An aspartate sits in a short loop between a helix and a strand of the target, a eukaryotic BolA-like protein. It lends a negative charge to a site that also includes an alanine-rich helix and a phenylalanine near the C-terminus. The binder was an antibody Fv.

Target: MHAALAARLDAVHVKVTDVSGGCGSMFDIEVASEQFEGQSRVKQHRMVNEILKEEIKSMHGLTIRTMTPTQFANKA

Starting Fv: VH: QVQLQQSGAELVKPGASVKISCKASGYDFALSLMNWVKQRPGKGLEWIGQIYPLFGETNYNGKFKGKATLTADKSSSTAYMQFSSLTSEDSAVYFCARFGGGKYGGKFYWGQGTTLTVSS VL: DIQMTQTTSSLSASLGDRVSISCRASQDILKYLNWYQQKPDGTVKLLIHYTSNRASGVPSRFSGSGFGTDYSLTITNLEQEDIATYFCQQRAVLPYTFGAGTKLEIK

The two are predicted to dock like this:
């Protein structure tokens, strides 16, 4: 997941956390990318869901946080 | 507008170190990834890695881990790539680049290239 | 790592011709494929991104197509300025990887 998100979104930040204790069924995903600039929150999440569409089929839970590079810089 | 100006050609001996610079202008350097690419004569292109200048976070091609070190100086809008323990295999033209052109677009610019020659 | 193969290393054609350059990936790259042009002076320019999207300022005689593992760049009405080496690059997964290039010469 990390290598695909980083590549396809040209992301400045990607964090993928298995929150299911290593079972691979529940994930928290954080992504910052220039490609999110000017896009609605819904569109940003759709972009992530499209990249992960095969992985999502085996998940029971998924939380997605999307940010622009400026938003990410301000959060840190 | 956007420019990536690389340092000049280098001629070095085997075993030496070298540091190539890439000065950016015309965009927010700290907030955008900078990539580095190797081109050997008559060969294709190899991705070395990328740096997020604001925090200095890097992703390396495993092939170049331990060979290349990427750094950035936000105050001068300059990215650096340092090689150590140079061999003739490191003789190449090296580019800094903003990679755009994902599915949703993006900005792209390539530096003019820096020729590195490792010769005894 | 995903291997990118351009089986044709050089190609010779005449002005006004139509040519196609092939690129094959070792696995499905889901259309995350770019085409770059490197002029003889060494300068590199993005031509096509995401298989078929022309970059800003690229003439419409350049087009891209493909899916899965098989992709192509087509150039119509060849002009003298099209003398260059053309590289494909996958952007589906890190590390990014490139084809070895196809050198286009015009008679």

Every effect described here comes from computed structures and a computed assessment of their interfaces, with nothing measured. HC and LC mark heavy- and light-chain residues, numbered sequentially along each chain, and residues without a prefix belong to the target.

At the start, the LC loops lay against Ala3 through Arg8, and LC Arg91 paired with that aspartate, Asp10. The HC covered Val12, Pro69 and Phe72 and formed salt bridges with Glu34 and Glu50.

## Mutant 1: HC L33F

HC Leu33, in CDR-H1, packed against Asp10 and Val12. With phenylalanine there, computed binding fell sharply. No reliable pose emerged, so the cause is uncertain, but a rigid ring may be too bulky beside this loop.

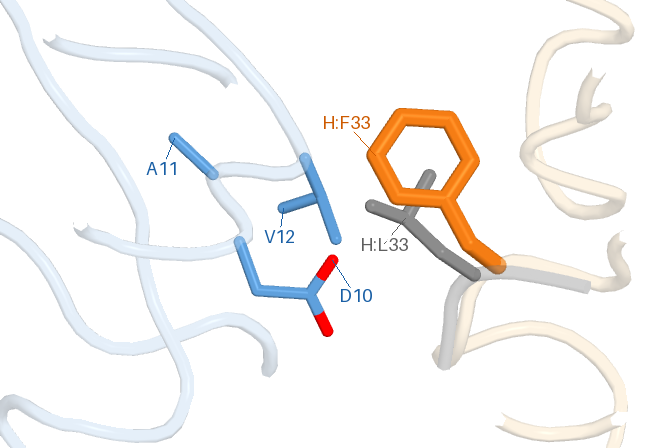
HC L33F is shown near Asp10, Ala11 and Val12, with the old side chain gray, the new one orange and the target's residues blue. In every panel, a dashed line is a polar contact in that particular model; the text goes by what most predictions agree on, which may be fewer bonds.

## Mutant 2: HC G102P

HC Gly102, in CDR-H3, only grazed Gln35. The proline mutant was predicted to bind more tightly and became the best design so far. HC Pro102 brushed Arg8, Asp10 and Gln35, too lightly to explain much. More plausibly, it stiffened a glycine-rich loop in a useful shape.

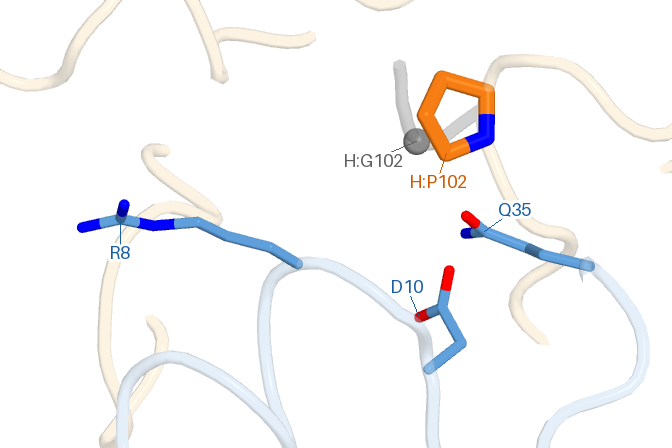
HC G102P is shown with Arg8, Asp10 and Gln35.

## Mutant 3: HC Y104E/LC Y32D

In the proline-bearing design, HC Tyr104 rested on Glu34 and Gln35, and LC Tyr32 on Arg8. Computed binding went down when both became acidic.

LC Asp32 did form a salt bridge with Arg8, and LC Leu30 gained packing there. However, HC Glu104 found no lasting contact, and LC Ala92 lost its backbone hydrogen bond to Arg8. One exposed charge pair probably could not repay those losses.

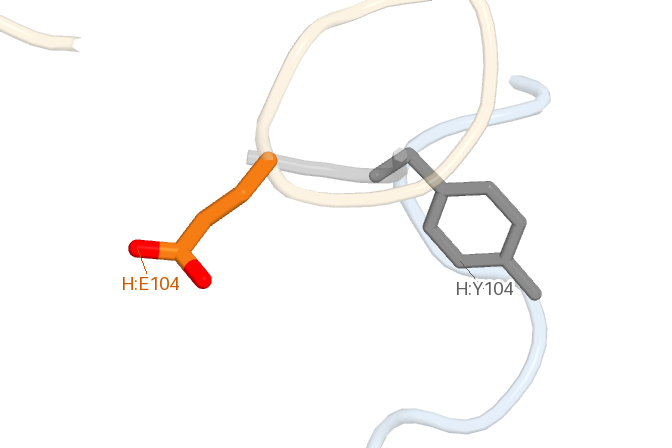
HC Y104E is shown with the old binder laid onto the new pose and no target residue near enough to draw.

## Mutant 4: HC L31H/HC Y52E/LC L94S

HC Leu31 packed on Pro69, and HC Tyr52 on Val12 and Phe72. LC Leu94 lay against Ala6 and Ala7, its backbone bonded to that of Ala3. This mutant was predicted to bind far more weakly, and it had no dependable pose. Making several nonpolar contacts polar at once likely removed too much buried surface, though no single substitution can be blamed.

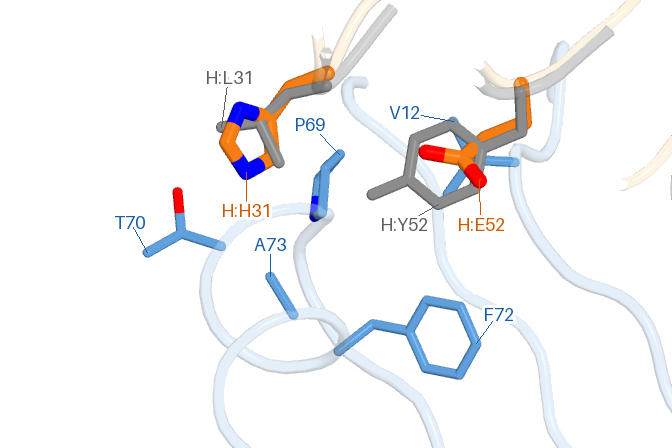
HC L31H/HC Y52E is laid onto the earlier design's pose, near Val12, Pro69, Thr70, Phe72 and Ala73.

## Mutant 5: HC L33N/LC V93L

HC Leu33 sat on Asp10 and Val12, while LC Val93, in CDR-L3, touched Ala3. Computed binding stayed about level, and the pair was not kept.

HC Asn33 still packed on Val12 and added a hydrogen bond to the Ala11 backbone, and LC Leu93 reached both Ala3 and Ala4. Asparagine is close to leucine in size, which may be why it fitted where phenylalanine apparently did not.

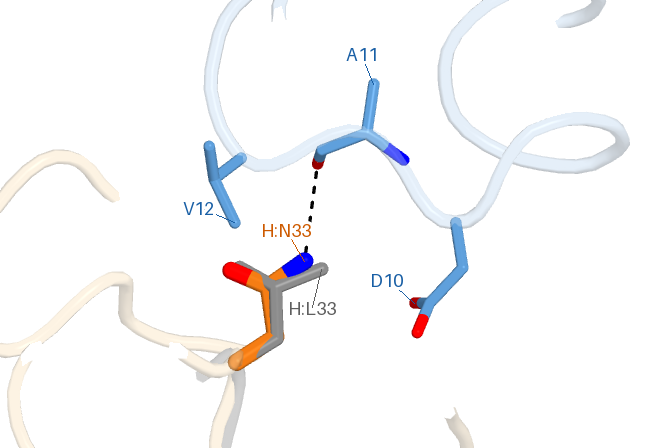
HC L33N is shown beside Asp10, Ala11 and Val12.

## Mutant 6: HC Y52T

The ring of HC Tyr52, in CDR-H2, spanned Val12 and Phe72. Threonine brought a large drop in computed binding. The Fv took a different pose, with HC Thr52 hydrogen-bonded to Gln39. That suggests the ring had helped anchor the original arrangement.

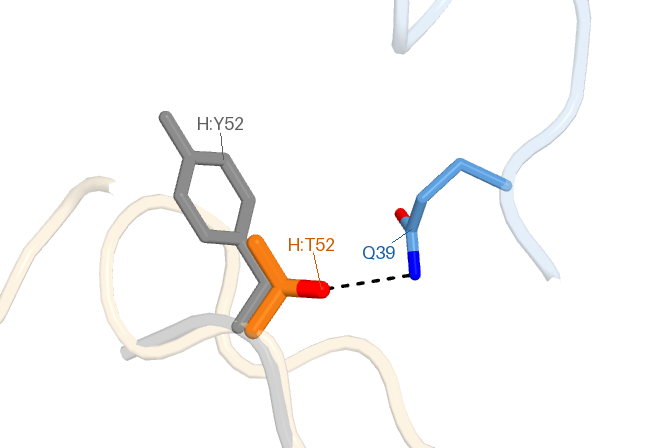
HC Y52T is shown near Gln39, with the old binder laid onto the new pose.

## Mutant 7: HC L33N/HC K103L

HC Leu33 again began on Asp10 and Val12, and HC Lys103 by now had no persistent partner. The prediction was essentially unchanged, so the G102P design stayed in place.

HC Asn33 hydrogen-bonded to Asp10 and to the backbone of Asp10 and Ala11, while keeping Val12. HC Leu103 packed on Gln35 and bonded to it through its own backbone. The new bonds may have merely repaid the cost of taking polar groups out of water.

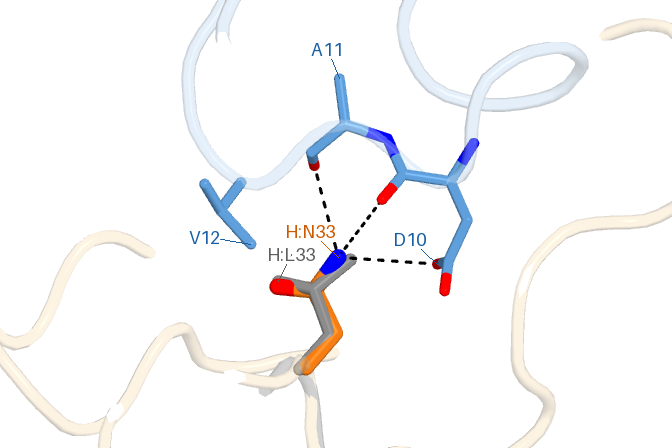
HC L33N appears with Asp10, Ala11 and Val12.

## Mutant 8: HC G100D/HC Y104D/LC R91I

HC Gly100 skimmed Asp10, HC Tyr104 packed on Glu34 and Gln35, and LC Arg91 formed a salt bridge with Asp10. Computed binding dropped steeply, and no credible pose was found. Repulsion is a reasonable guess, since the mutant put acids near Asp10 and Glu34 while removing a positive partner.

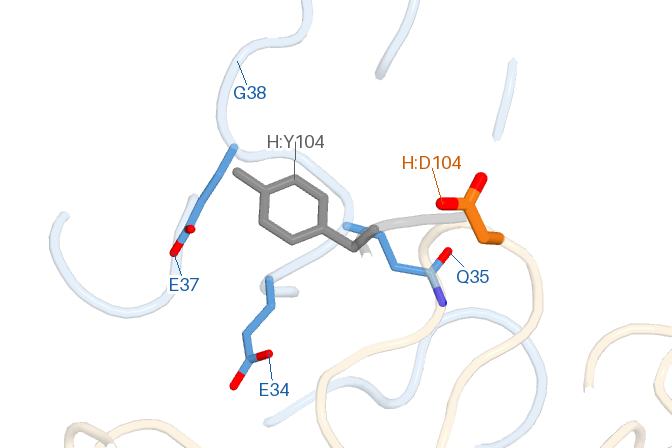
HC Y104D is laid onto the earlier design's pose, near Glu34, Gln35, Glu37 and Gly38.

## Mutant 9: HC R98S/HC F99H/LC R91G

HC Arg98 paired with Glu34 and LC Arg91 with Asp10, which HC Phe99 touched only lightly. Much weaker binding was predicted for this combination.

HC His99 packed on Asp10 and hydrogen-bonded to it, but HC Ser98 held no contact and LC Gly91 merely grazed Ala7 and Arg8. HC Leu31 also left Pro69. The histidine was probably a poor exchange for both salt bridges.

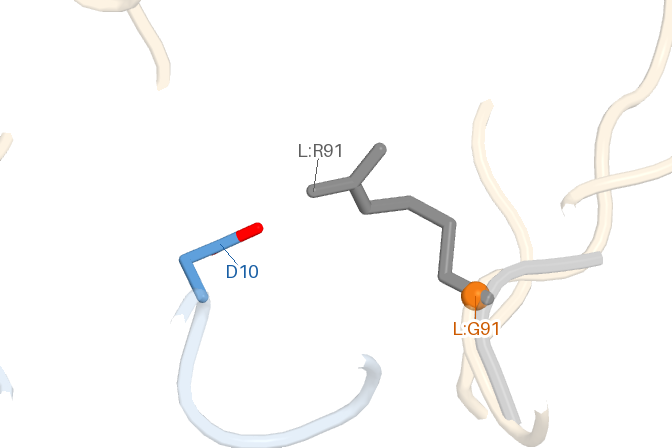
LC R91G is shown next to Asp10.

## Mutant 10: HC L33M/LC A92D/LC Y96R

HC Leu33 packed on Asp10 and Val12, and the LC Ala92 backbone bonded to Arg8. LC Tyr96 rested on Ala7 and hydrogen-bonded to its backbone and to Asp10. Computed binding went far down, leaving no trustworthy pose. The new charges looked complementary to Arg8 and Asp10, but they may have disrupted the close fit of CDR-L3, and the methionine may also have contributed.

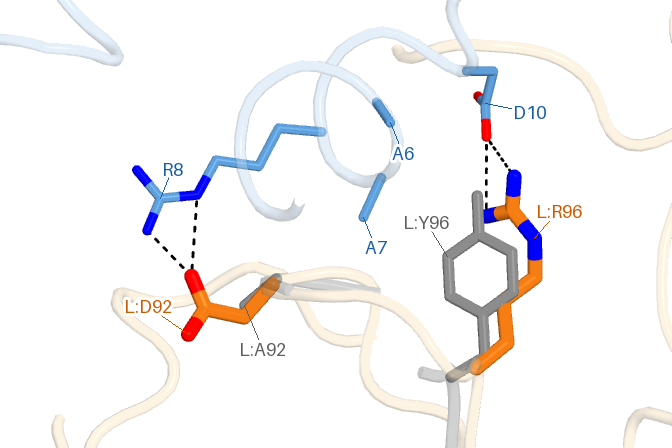
LC A92D/LC Y96R is shown with Ala6, Ala7, Arg8 and Asp10.

## Mutant 11: HC F55T/LC L30N

HC Phe55 packed on Phe72 and Ala76, and LC Leu30 just reached Arg8. Computed binding hardly moved, and neither substitution was carried forward. HC Thr55 kept only a faint touch on Phe72, while LC Asn30 hydrogen-bonded to Arg8. Either the loss and gain cancelled, or neither position mattered much.

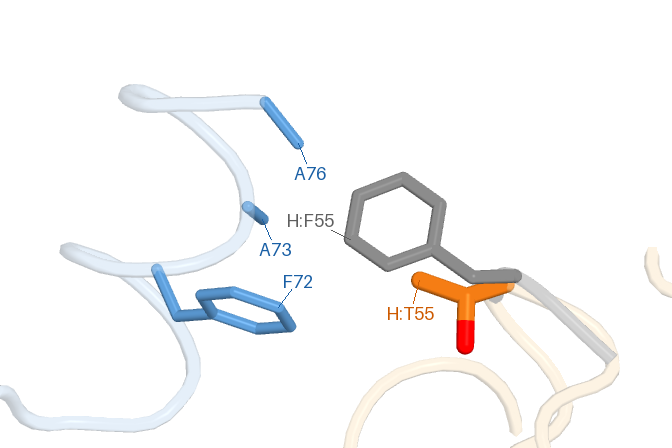
HC F55T is shown near Phe72, Ala73 and Ala76.

## Mutant 12: HC L54H/HC K103L/LC V93L

HC Leu54 packed on Ala73 and LC Val93 on Ala3, while HC Lys103 lacked a regular contact. Computed binding went up, making this the best design so far, with all three substitutions added to HC G102P.

HC His54 kept the Ala73 packing and hydrogen-bonded to its backbone. LC Leu93 covered Ala3 and Ala4, and HC Leu103 grazed Gln35. Elsewhere, HC Leu31 reached Thr70, HC Tyr52 bonded to the Pro69 backbone and HC Glu57 to His13, although HC Phe55 left Ala76.

Both new leucines had appeared in neutral mutants, which hints that the histidine helped seat CDR-H2. It was never tested alone, however.

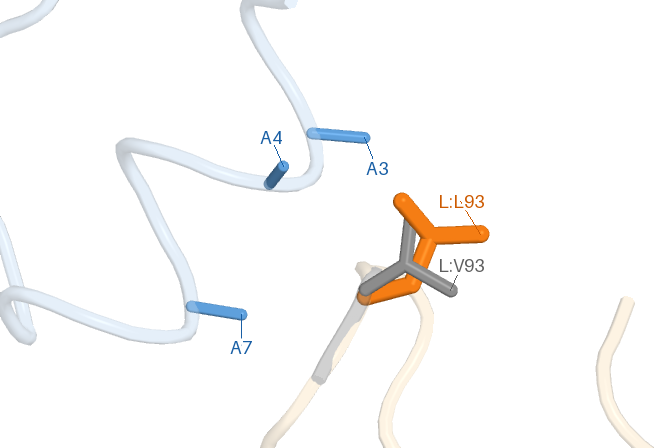
LC V93L is shown against Ala3, Ala4 and Ala7.

## Mutant 13: HC S32Y/HC G100V

HC Ser32 hydrogen-bonded to Glu34, and HC Gly100 lay lightly against Asp10. The enlarged pair was predicted to bind more weakly.

HC Tyr32 packed on Glu34 and Pro69 and bonded to Glu37, while HC Val100 brushed Glu34. Meanwhile, HC Leu33 lost Asp10 and HC Pro102 lost its packing on Arg8. The extra bulk may have nudged neighbouring residues off the target.

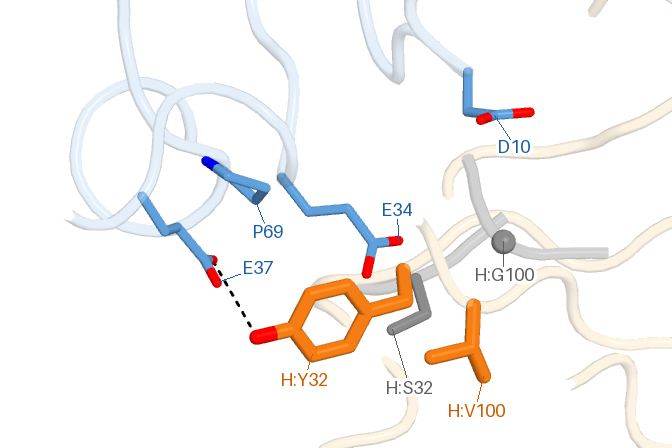
HC S32Y/HC G100V is shown with Asp10, Glu34, Glu37 and Pro69.

## Mutant 14: HC Y52I

HC Tyr52 now packed on Val12 and Phe72 and bonded to the Pro69 backbone. Isoleucine sent computed binding down sharply.

HC Ile52 held Val12 alone. HC Pro102 gained Asp10, but HC Leu31 lost Thr70 and HC His54 lost its bond to Ala73. Being hydrophobic was apparently not enough without the reach to meet Phe72.

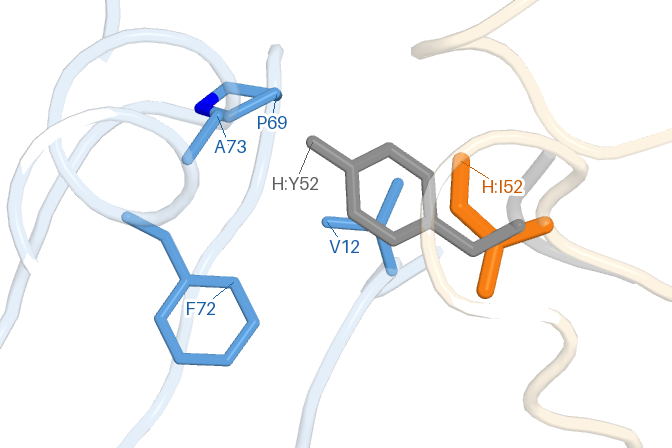
HC Y52I is shown among Val12, Pro69, Phe72 and Ala73.

## Mutant 15: HC Y52H/HC R98F/LC A92T

HC Tyr52 contacted Val12, Phe72 and Pro69, HC Arg98 paired with Glu34, and the LC Ala92 backbone bonded to Arg8. The predicted result was far weaker binding.

LC Thr92 preserved its backbone bond, but HC His52 kept only Val12 and HC Phe98 had no stable contact. HC Phe55 regained Ala76, while HC Ser32 lost Glu34, HC Leu33 lost Asp10 and HC Pro102 lost Arg8. The smaller ring and the missing salt bridge were both plausible causes.

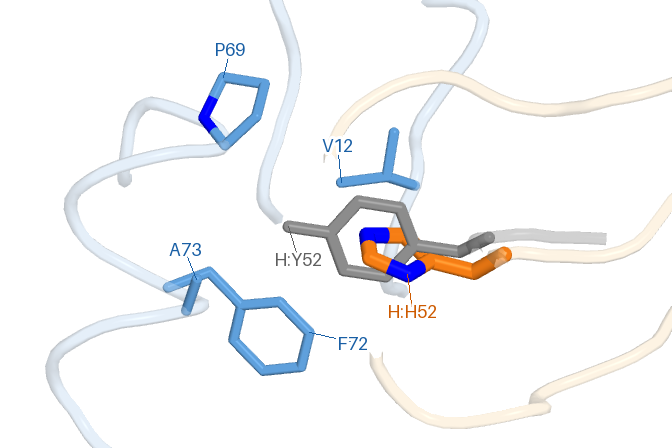
HC Y52H is shown with Val12, Pro69, Phe72 and Ala73.

## Mutant 16: HC L33N/HC Y52F

HC Leu33 packed on Asp10 and Val12, and HC Tyr52 bridged Val12 and Phe72 while bonding to the Pro69 backbone. This mutant was predicted to bind more tightly than the best design so far, and both substitutions were kept.

HC Phe52 retained Val12 and Phe72 without the hydrogen bond, suggesting that the ring mattered more than the hydroxyl. HC Asn33 packed on Val12 and bonded to the Ala11 backbone, and HC Leu103 gained a backbone bond to Gln35. Neither substitution was isolated, so the credit cannot be divided.

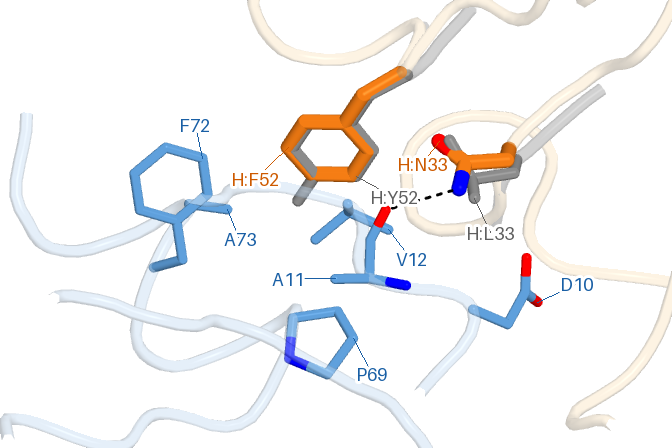
HC L33N/HC Y52F is shown with Asp10, Ala11, Val12, Pro69, Phe72 and Ala73.

## The resulting design

Mutant 16 was the best overall, carrying HC L33N/Y52F/L54H/G102P/K103L and LC V93L. Its modelled interface was confident, and it was predicted to bind far more tightly than the starting Fv.

Final Fv: VH: QVQLQQSGAELVKPGASVKISCKASGYDFALSNMNWVKQRPGKGLEWIGQIFPHFGETNYNGKFKGKATLTADKSSSTAYMQFSSLTSEDSAVYFCARFGGPLYGGKFYWGQGTTLTVSS VL: DIQMTQTTSSLSASLGDRVSISCRASQDILKYLNWYQQKPDGTVKLLIHYTSNRASGVPSRFSGSGFGTDYSLTITNLEQEDIATYFCQQRALLPYTFGAGTKLEIK

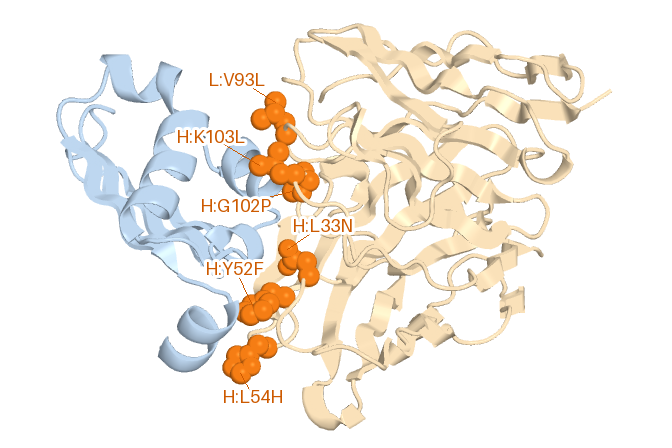
The whole final complex is shown with the target pale blue, the binder pale orange and the side chains that differ from the start as orange spheres.

## What the target wants

The predictions most clearly favor a six-membered aromatic ring at HC 52, spanning Val12 and Phe72. Beside it, HC 33 suits a medium-sized residue such as leucine or asparagine, and proline is favored over glycine at HC 102.

Evidence from combined substitutions supports keeping HC Arg98 opposite Glu34, LC Arg91 opposite Asp10, HC Tyr104 on Gln35 and LC Tyr32 on Arg8. It also favors leucines at HC 31 near Pro69 and at LC 93 and 94 along the alanine-rich helix, with LC Tyr96 on Ala7 and HC His54 bonding to the Ala73 backbone.

The predictions argue against shortening HC 52, placing a ring at HC 33, enlarging HC 32 and 100 together, adding acids to CDR-H3 near Asp10 and Glu34, and trading established packing for charge pairs.